Designing a minibinder against a Pantoea PIN domain nuclease

Target nuclease sequence: MTSPVRTRNIFNRYLLDTHYLIWACADSKRLPQACFDLIVDPLNELYFSAASIHEIAIKFALGKPHFTVDPEEILRGLLANGYNELPISSHHTVSLKRLPRDMHGDPFDRLIVAQANMEALTLITDDEKIIRYCSDYIPIKTF

Starting binder sequence: NKEIEIKIIILKEKLRQLKIFIQQSEKNYGFDFPGIYVIAKYKKKKIEKFLKKLEEILKKIKKKE

A model of the two together, with the target as the first chain:
Amino acid sequence: MTSPVRTRNIFNRYLLDTHYLIWACADSKRLPQACFDLIVDPLNELYFSAASIHEIAIKFALGKPHFTVDPEEILRGLLANGYNELPISSHHTVSLKRLPRDMHGDPFDRLIVAQANMEALTLITDDEKIIRYCSDYIPIKTF
Amino acid sequence: NKEIEIKIIILKEKLRQLKIFIQQSEKNYGFDFPGIYVIAKYKKKKIEKFLKKLEEILKKIKKKE
Repeated sequence: MTSPVRTRNIFNRYLLDTHYLIWACADSKRLPQACFDLIVDPLNELYFSAASIHEIAIKFALGKPHFTVDPEEILRGLLANGYNELPISSHHTVSLKRLPRDMHGDPFDRLIVAQANMEALTLITDDEKIIRYCSDYIPIKTF
Repeated sequence: NKEIEIKIIILKEKLRQLKIFIQQSEKNYGFDFPGIYVIAKYKKKKIEKFLKKLEEILKKIKKKE
């Protein structure tokens, strides 16, 4: 604990979980107002994971009624809106071994948490399991 | 100062890309677009407002020199 505090821009870097990303892409009216304000703020750096794109593509292929937008168009829109993509690397996958022991279940969520840790991002999520078991592992922003 | 000028350049490029996305979205579908389009329009307005403020600040700094 020795570094001067001059890295405030790093703490404005957010990774959206798949749930919030779907809302931002498909139904922005469902976003809490504070989340909407965070997303539209040009000073914030927004990230999305390839794991989330994978999950969205699955939902589109299954014909989910609340999700009618082509994943290719979603990806184009996210990039045009200044979101930064996190590809999934082997280092991200190896880091799964370091997740908190009780963080089981959804493989997409586990990858996203691992990426938030490795890339030093604040995860935007309201998932109770992630909040309960990962709050000491990564910074979490809830609404 | 130089930091403000760099921010202006970055924000102008972001704004240019947003305008292209908005224009393409409106031509491709001709009706309401999903949440990403709504967010893009709000983000565009936020960037335009912020750029105006930064340009005013830069003008004041240059005149005091």

The target site includes helical residues around A24 and C25, from F36 to V40 and from E73 to N81, plus the loop bearing P42 and L43. The binder meets it with two helices, the second beginning at P34. Structures and outcomes alike are computed, so every verdict on binding is a prediction from a modeled interface, not a measurement. Each variant is made from and compared with the template, the best design so far.

1. Do L to I at position 18 and A to N at position 40 compromise binding? Result: Yes, predicted binding is severely compromised. In the template, binder L18 rests against target N81 and binder A40 grazes it. The variant cannot be placed reliably, so no new contacts explain the loss.

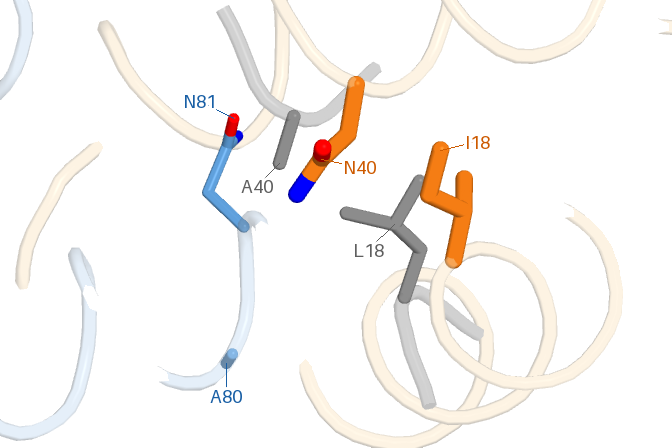
L to I at 18 and A to N at 40 near target A80 and N81, with old side chains gray, new ones orange and target residues blue. The close-ups each come from a single predicted structure, whose polar contacts are dashed; the text goes by what most predictions agree on, which may be fewer bonds.

2. Suppose L to T at position 18, G to S at 35, I to Q at 39 and K to L at 43 were present. Would the binder be poorer? Result: Yes, it is predicted to be poorer. Binder S35 and Q39 gain hydrogen bonds, but Q39 gives up packing against target A24 and F36, and positions 18 and 43 lose target N81. The polar gains apparently do not repay these losses.

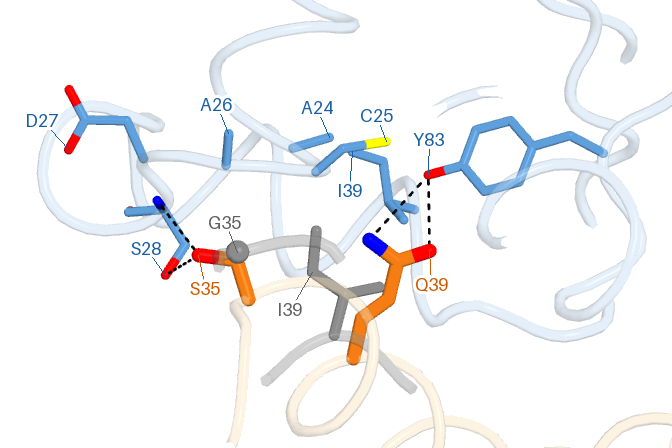
I to Q at 39 and G to S at 35, with target S28 and Y83.

3. What do F to L at position 33 and I to F at position 36 do to the interaction? Result: They tighten the predicted interaction, and this variant becomes the template. Binder L33, in the loop, reaches target C25 and E73, where phenylalanine made no lasting contact. Binder F36 keeps the backbone hydrogen bonds to target A24 and C25 and adds packing against A24, I74 and Y83. The ring plausibly fills a hydrophobic pocket better, though either substitution could contribute.

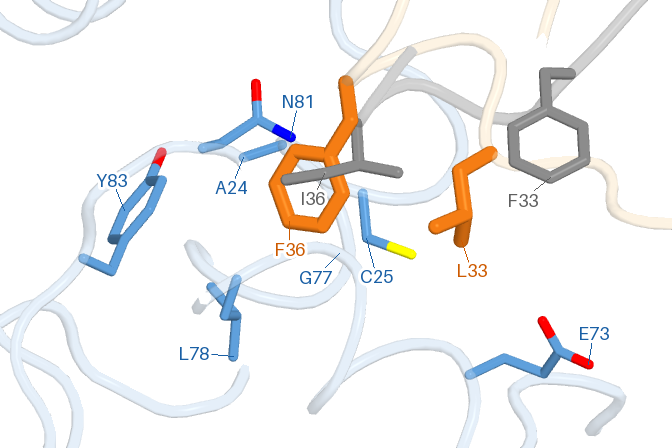
I to F at 36 and F to L at 33, with target C25, E73 and Y83.

4. Would L to N at position 33 and F to P at position 36 help or hurt? Result: Hurt, badly, by prediction. Binder N33 loses the loop's contacts. Binder P36 retains little pocket packing and loses the backbone bonds to target A24 and C25, consistent with proline having no amide hydrogen to donate.

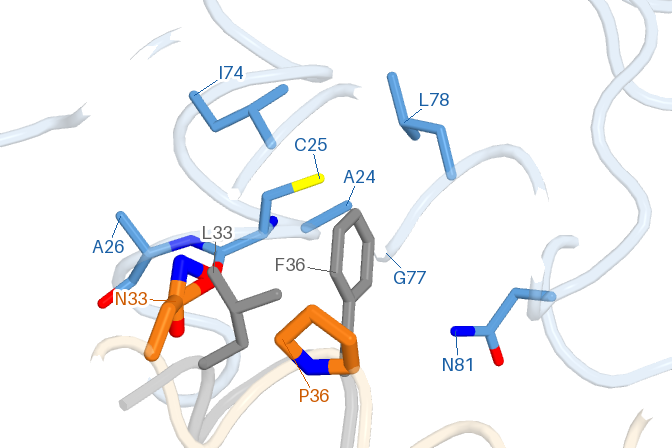
F to P at 36 and L to N at 33, with target A24, C25 and G77.

5. Do F to S at position 31 and A to N at position 40 compromise binding? Result: Yes, computed binding falls sharply. Binder N40 hydrogen-bonds to target N81, but binder L18 loses that residue and binder F36 loses its bond to target C25. Position 31 has no stable target contact either way. Crowding at 40 or an altered loop could be responsible.

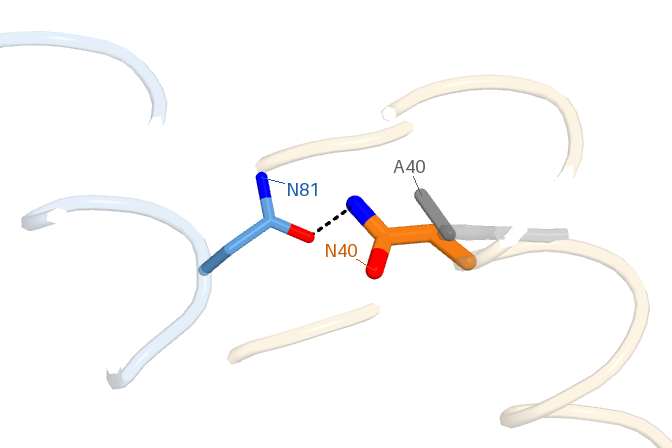
A to N at 40, with target N81.

6. Suppose F to K at position 31, G to K at 35, I to V at 39 and K to V at 46 were present. Would the binder be poorer? Result: Yes, far poorer in the model. The shorter binder V39 only brushes target F36 and V40, and binder positions 35 and 36 lose their backbone bonds to the target. A new bond from binder K35 to target S28 seems little compensation.

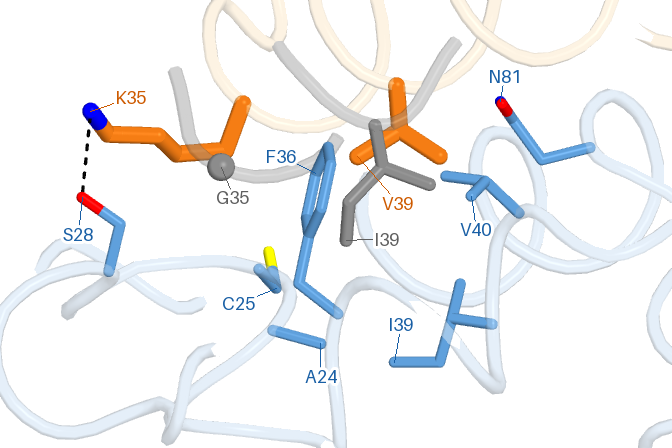
I to V at 39 and G to K at 35, with target S28, F36 and V40.

7. What do G to S at position 35 and F to M at position 50 do to the interaction? Result: They loosen the modeled interaction. Binder S35 trades glycine's backbone bond to target C25 for bonds to D27 and S28, and binder M50 adds target P42. Binder F36 loses target Y83, suggesting that a side chain at 35 shifts the helix.

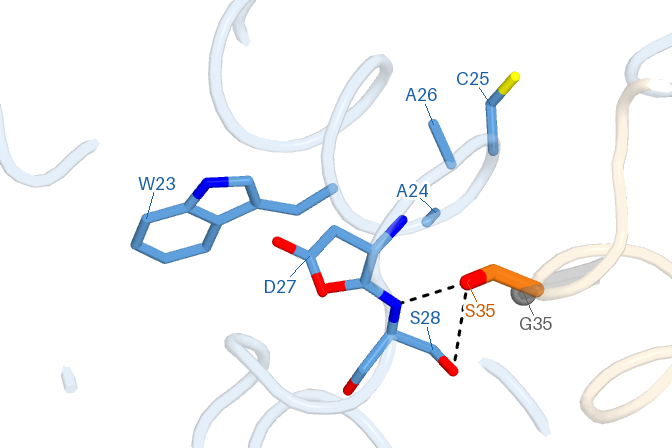
G to S at 35, with target C25, D27 and S28.

8. Would Q to E at position 17, F to L at 21, A to E at 40 and K to R at 46 help or hurt? Result: They are predicted to hurt greatly. Binder R46 swaps packing against target V40 and P42 for a salt bridge to D41, and binder E40 bonds to target N81. Meanwhile binder L18 loses target N81 and binder F36 loses target A24, contacts that may matter more.

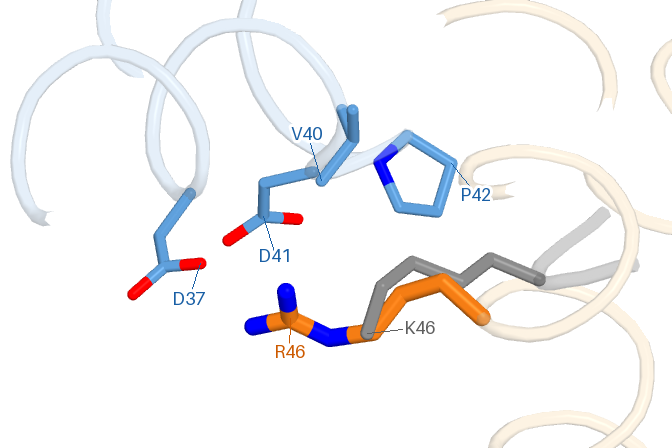
K to R at 46, with target V40, D41 and P42.

9. Do F to W at position 36, I to D at 39, Y to M at 42 and K to H at 46 compromise binding? Result: Yes, predicted binding is far weaker. All four template residues pack against the target, while the variant finds no dependable placement. An oversized ring at 36 and a charge on a hydrophobic surface at 39 are possible causes.

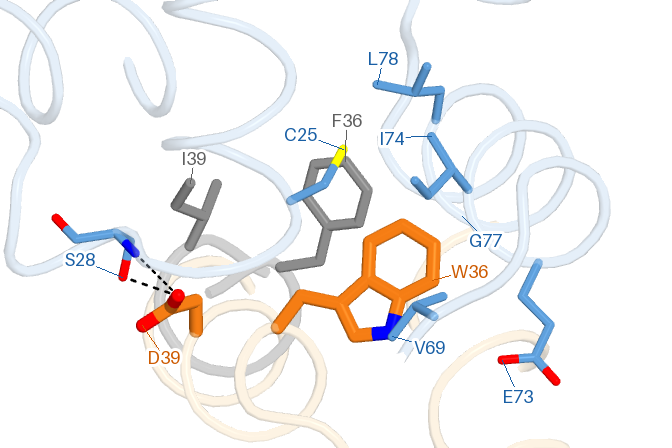
F to W at 36 and I to D at 39, with target C25, I74 and L78.

10. Suppose L to E at position 18 and F to L at position 21 were present. Would the binder be poorer? Result: Yes, a much poorer one is expected. Binder L21 still meets target A80 and N81, but the charged E18 only skims the asparagine that leucine covered. Binder F36 loses both backbone bonds, so changes on the first helix seem to unsettle the second.

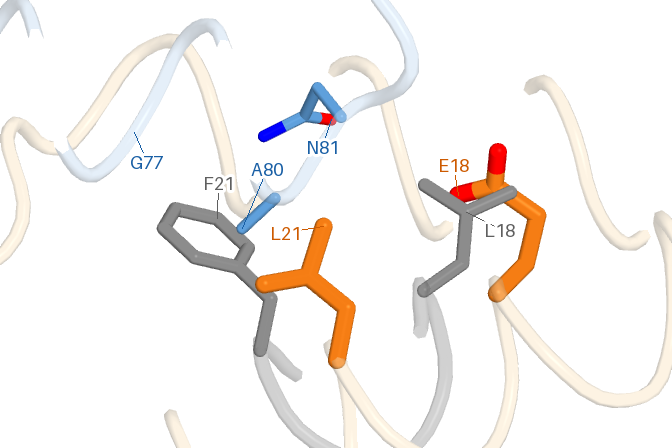
F to L at 21 and L to E at 18, with target A80 and N81.

11. What do F to L at position 21, A to Q at 40, Y to F at 42 and K to L at 43 do to the interaction? Result: They loosen it greatly, as modeled. Binder positions 21 and 42 keep their partners, while L43 gives up lysine's hydrogen bonds. Binder Q40 bonds to target N81 as binder L18 loses it, again suggesting crowding, and binder F36 loses target A24.

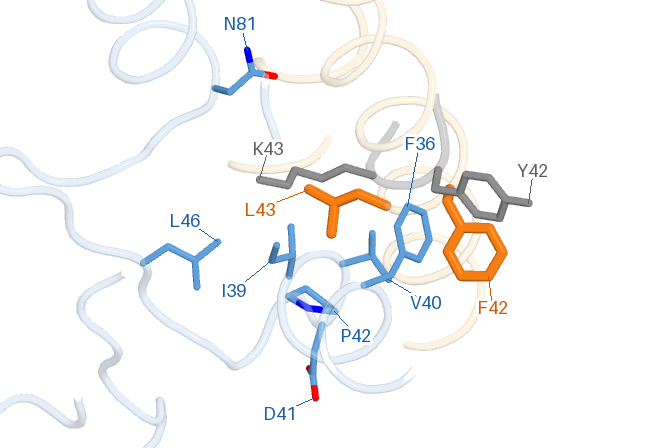
K to L at 43 and Y to F at 42, with target F36, V40 and P42.

12. Would L to Y at position 18, F to Y at 36, A to S at 40 and K to Y at 43 help or hurt? Result: Hurt, with a large predicted loss. All four template residues touch target N81, and bulkier replacements may overfill that space. With no trustworthy arrangement for the variant, this remains a guess.

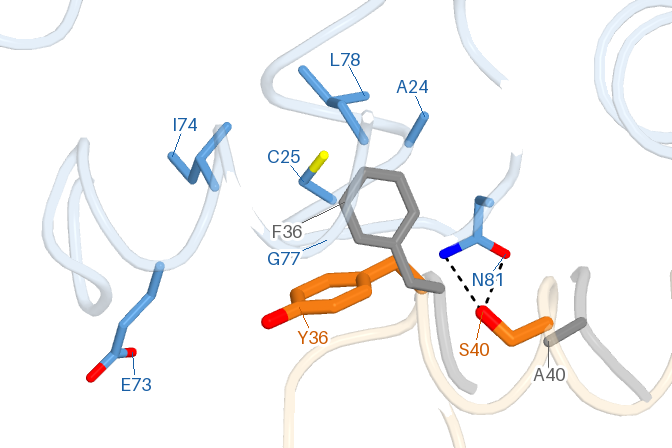
F to Y at 36 and A to S at 40, with target C25, L78 and N81.

13. Do F to L at position 21 and K to N at position 43 compromise binding? Result: Yes, severely, according to the prediction. Binder F21 lies against target A80 and N81, and binder K43 reaches the backbone of target I39 and N81. The variant's position is too uncertain to show which contacts fail.

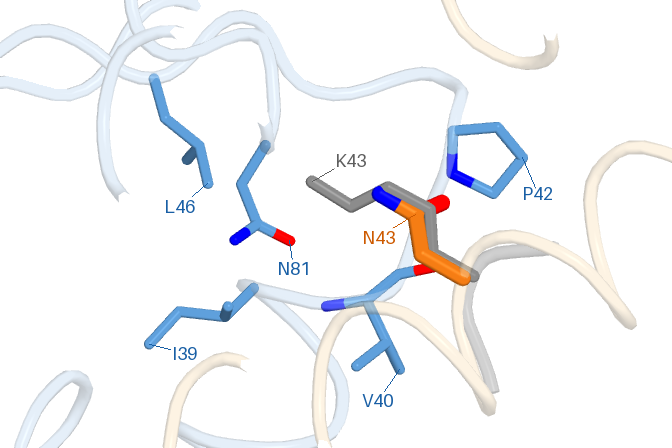
K to N at 43, with target I39, V40 and N81.

14. Suppose F to W at position 21 and F to D at position 31 were present. Would the binder be poorer? Result: Yes, it is computed to be poorer. Binder W21 keeps target A80 but exchanges N81 for G77, and binder F36 also loses target N81. The larger ring may fit less well; contacts reveal nothing about binder D31.

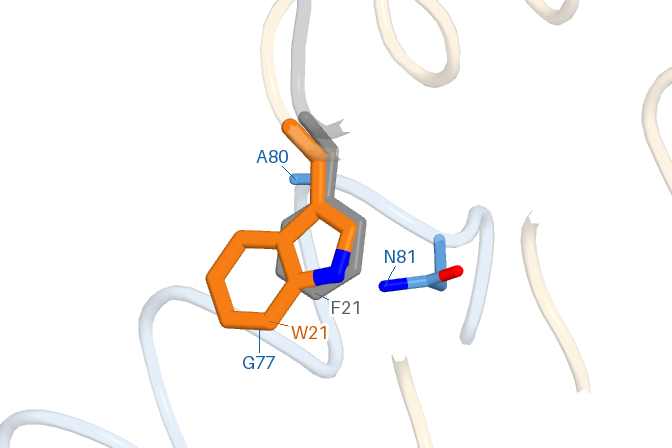
F to W at 21, with target G77, A80 and N81.

15. What do F to M at position 21, F to W at 31, L to I at 33 and F to E at 50 do to the interaction? Result: They loosen the predicted interaction sharply. Binder I33 preserves the loop's contacts and W31 gains target R76, but the charged binder E50 scarcely reaches target L43. Binder positions 18 and 21 lose target N81, and binder F36 loses its backbone bonds.

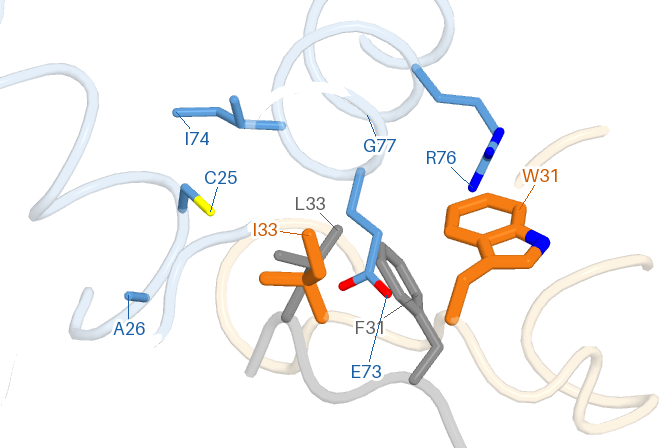
L to I at 33 and F to W at 31, with target C25, E73 and R76.

16. Would D to Y at position 32, Y to E at 42, E to P at 48 and F to V at 50 help or hurt? Result: Help, by prediction, and all four enter the template. Binder V50 covers target P42 as well as L43, binder E42 keeps tyrosine's partners, and binder Y32 grazes target E73. Binder K7 gains a salt bridge to target E45, and binder K14 meets target G82. Binder P48 has no stable target contact; proline might bend the helix, but its role is unclear.

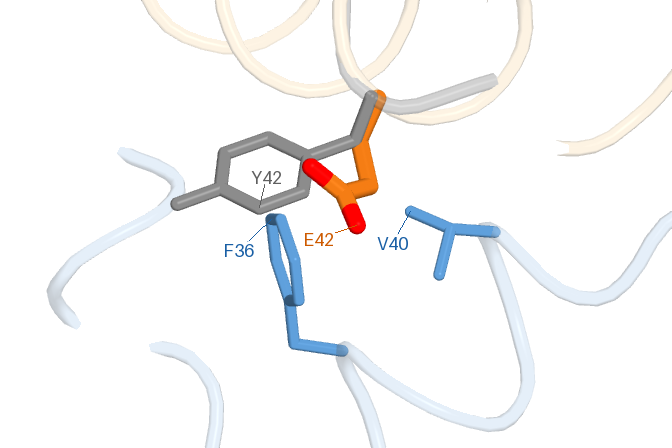
Y to E at 42, with target F36 and V40.

17. Do K to R at position 14 and K to L at position 43 compromise binding? Result: They don't; they strengthen predicted binding, and both join the template. Binder L43 gives up lysine's bond to the backbone of target N81 and lies against nonpolar V40 and P42. Binder R14 now bonds to that backbone. This handover may explain why leucine succeeds here, although variants 2 and 11 also carry other substitutions.

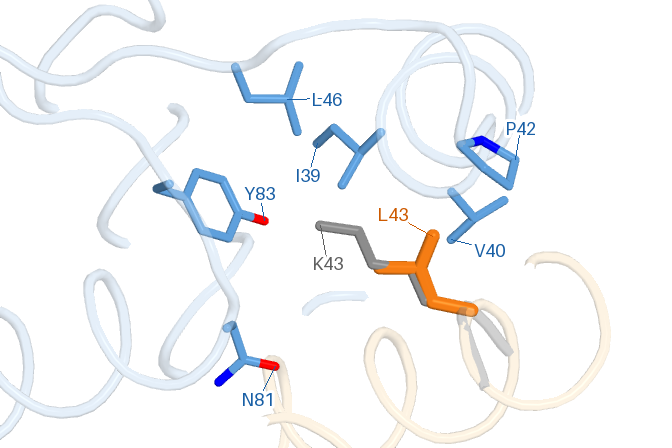
K to L at 43, with target V40, P42 and N81.

18. Suppose I to Q at position 39 and I to F at position 47 were present. Would the binder be poorer? Result: Yes, poorer in the model. Binder Q39 bonds to target A24 and Y83 but leaves target F36. Binder F47 keeps target P42, while binder E3, K7 and L11 each lose packing, perhaps because the ring displaces the first helix.

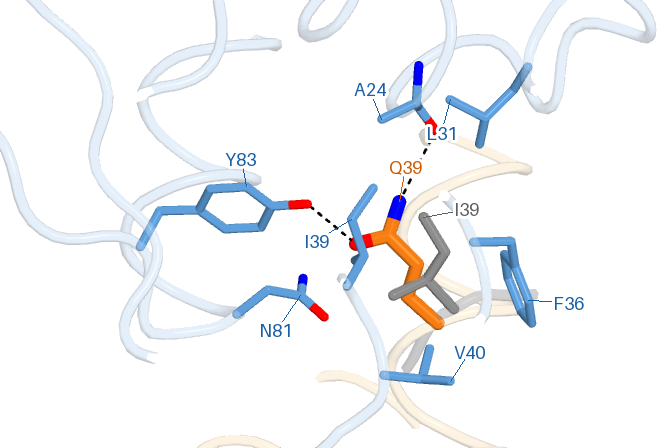
I to Q at 39, with target A24, F36 and Y83.

19. What do K to M at position 7 and I to F at position 47 do to the interaction? Result: They loosen the computed interaction. Binder M7 touches target I10 and F11 but, being uncharged, loses the salt bridge to E45. Binder F47 gains no partner, and binder R14 loses target N81 and G82. Either substitution could be responsible.

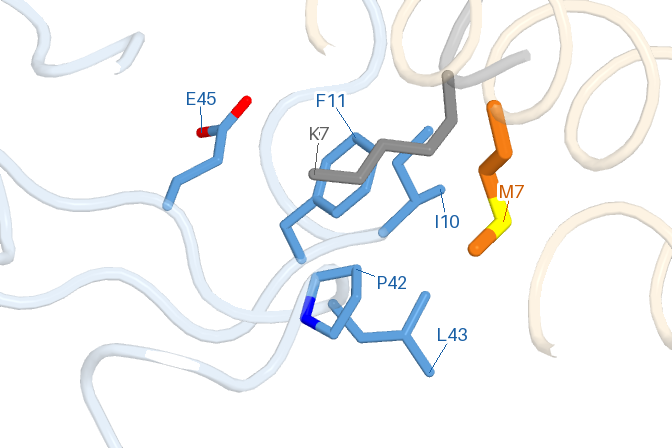
K to M at 7, with target I10, F11 and E45.

The best design is variant 17, which combines the substitutions of variants 3, 16 and 17 and is predicted to bind far better than the start.

Final sequence: NKEIEIKIIILKERLRQLKIFIQQSEKNYGFYLPGFYVIAKELKKKIPKVLKKLEEILKKIKKKE

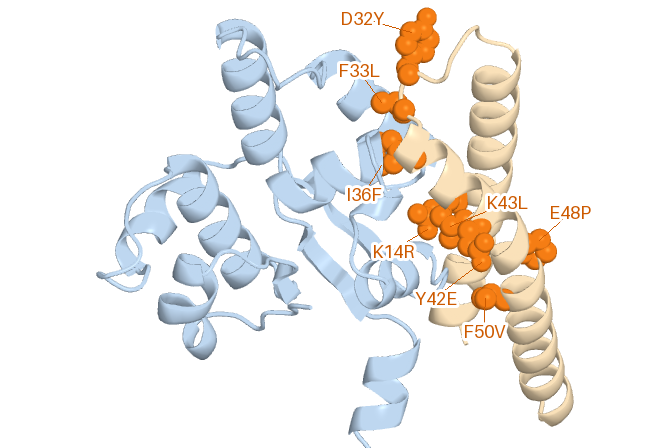
The final complex, with the target pale blue, the binder pale orange and side chains that differ from the start as orange spheres.

The predictions favor a binder whose G35 and F36 hydrogen-bond to the target backbone around A24 and C25, with the phenylalanine ring among target I74, L78 and Y83. They favor aliphatic side chains nearby: binder L33 against target C25, binder I39 against target F36 and V40, and binder L43, I47 and V50 around target P42. On the first helix, they favor L18 and F21 against target N81, arginine at 14 reaching that residue's backbone, and lysine at 7 opposite target E45.

They disfavor variants that enlarge binder G35 or A40, shorten I39 or make it polar, put phenylalanine at 47, or replace binder L18, F21, F31 or F36. No substitution is tested alone, so these preferences are inferred from combinations. Overall, new hydrogen bonds are seldom predicted to pay when they cost the central backbone bonds or hydrophobic packing.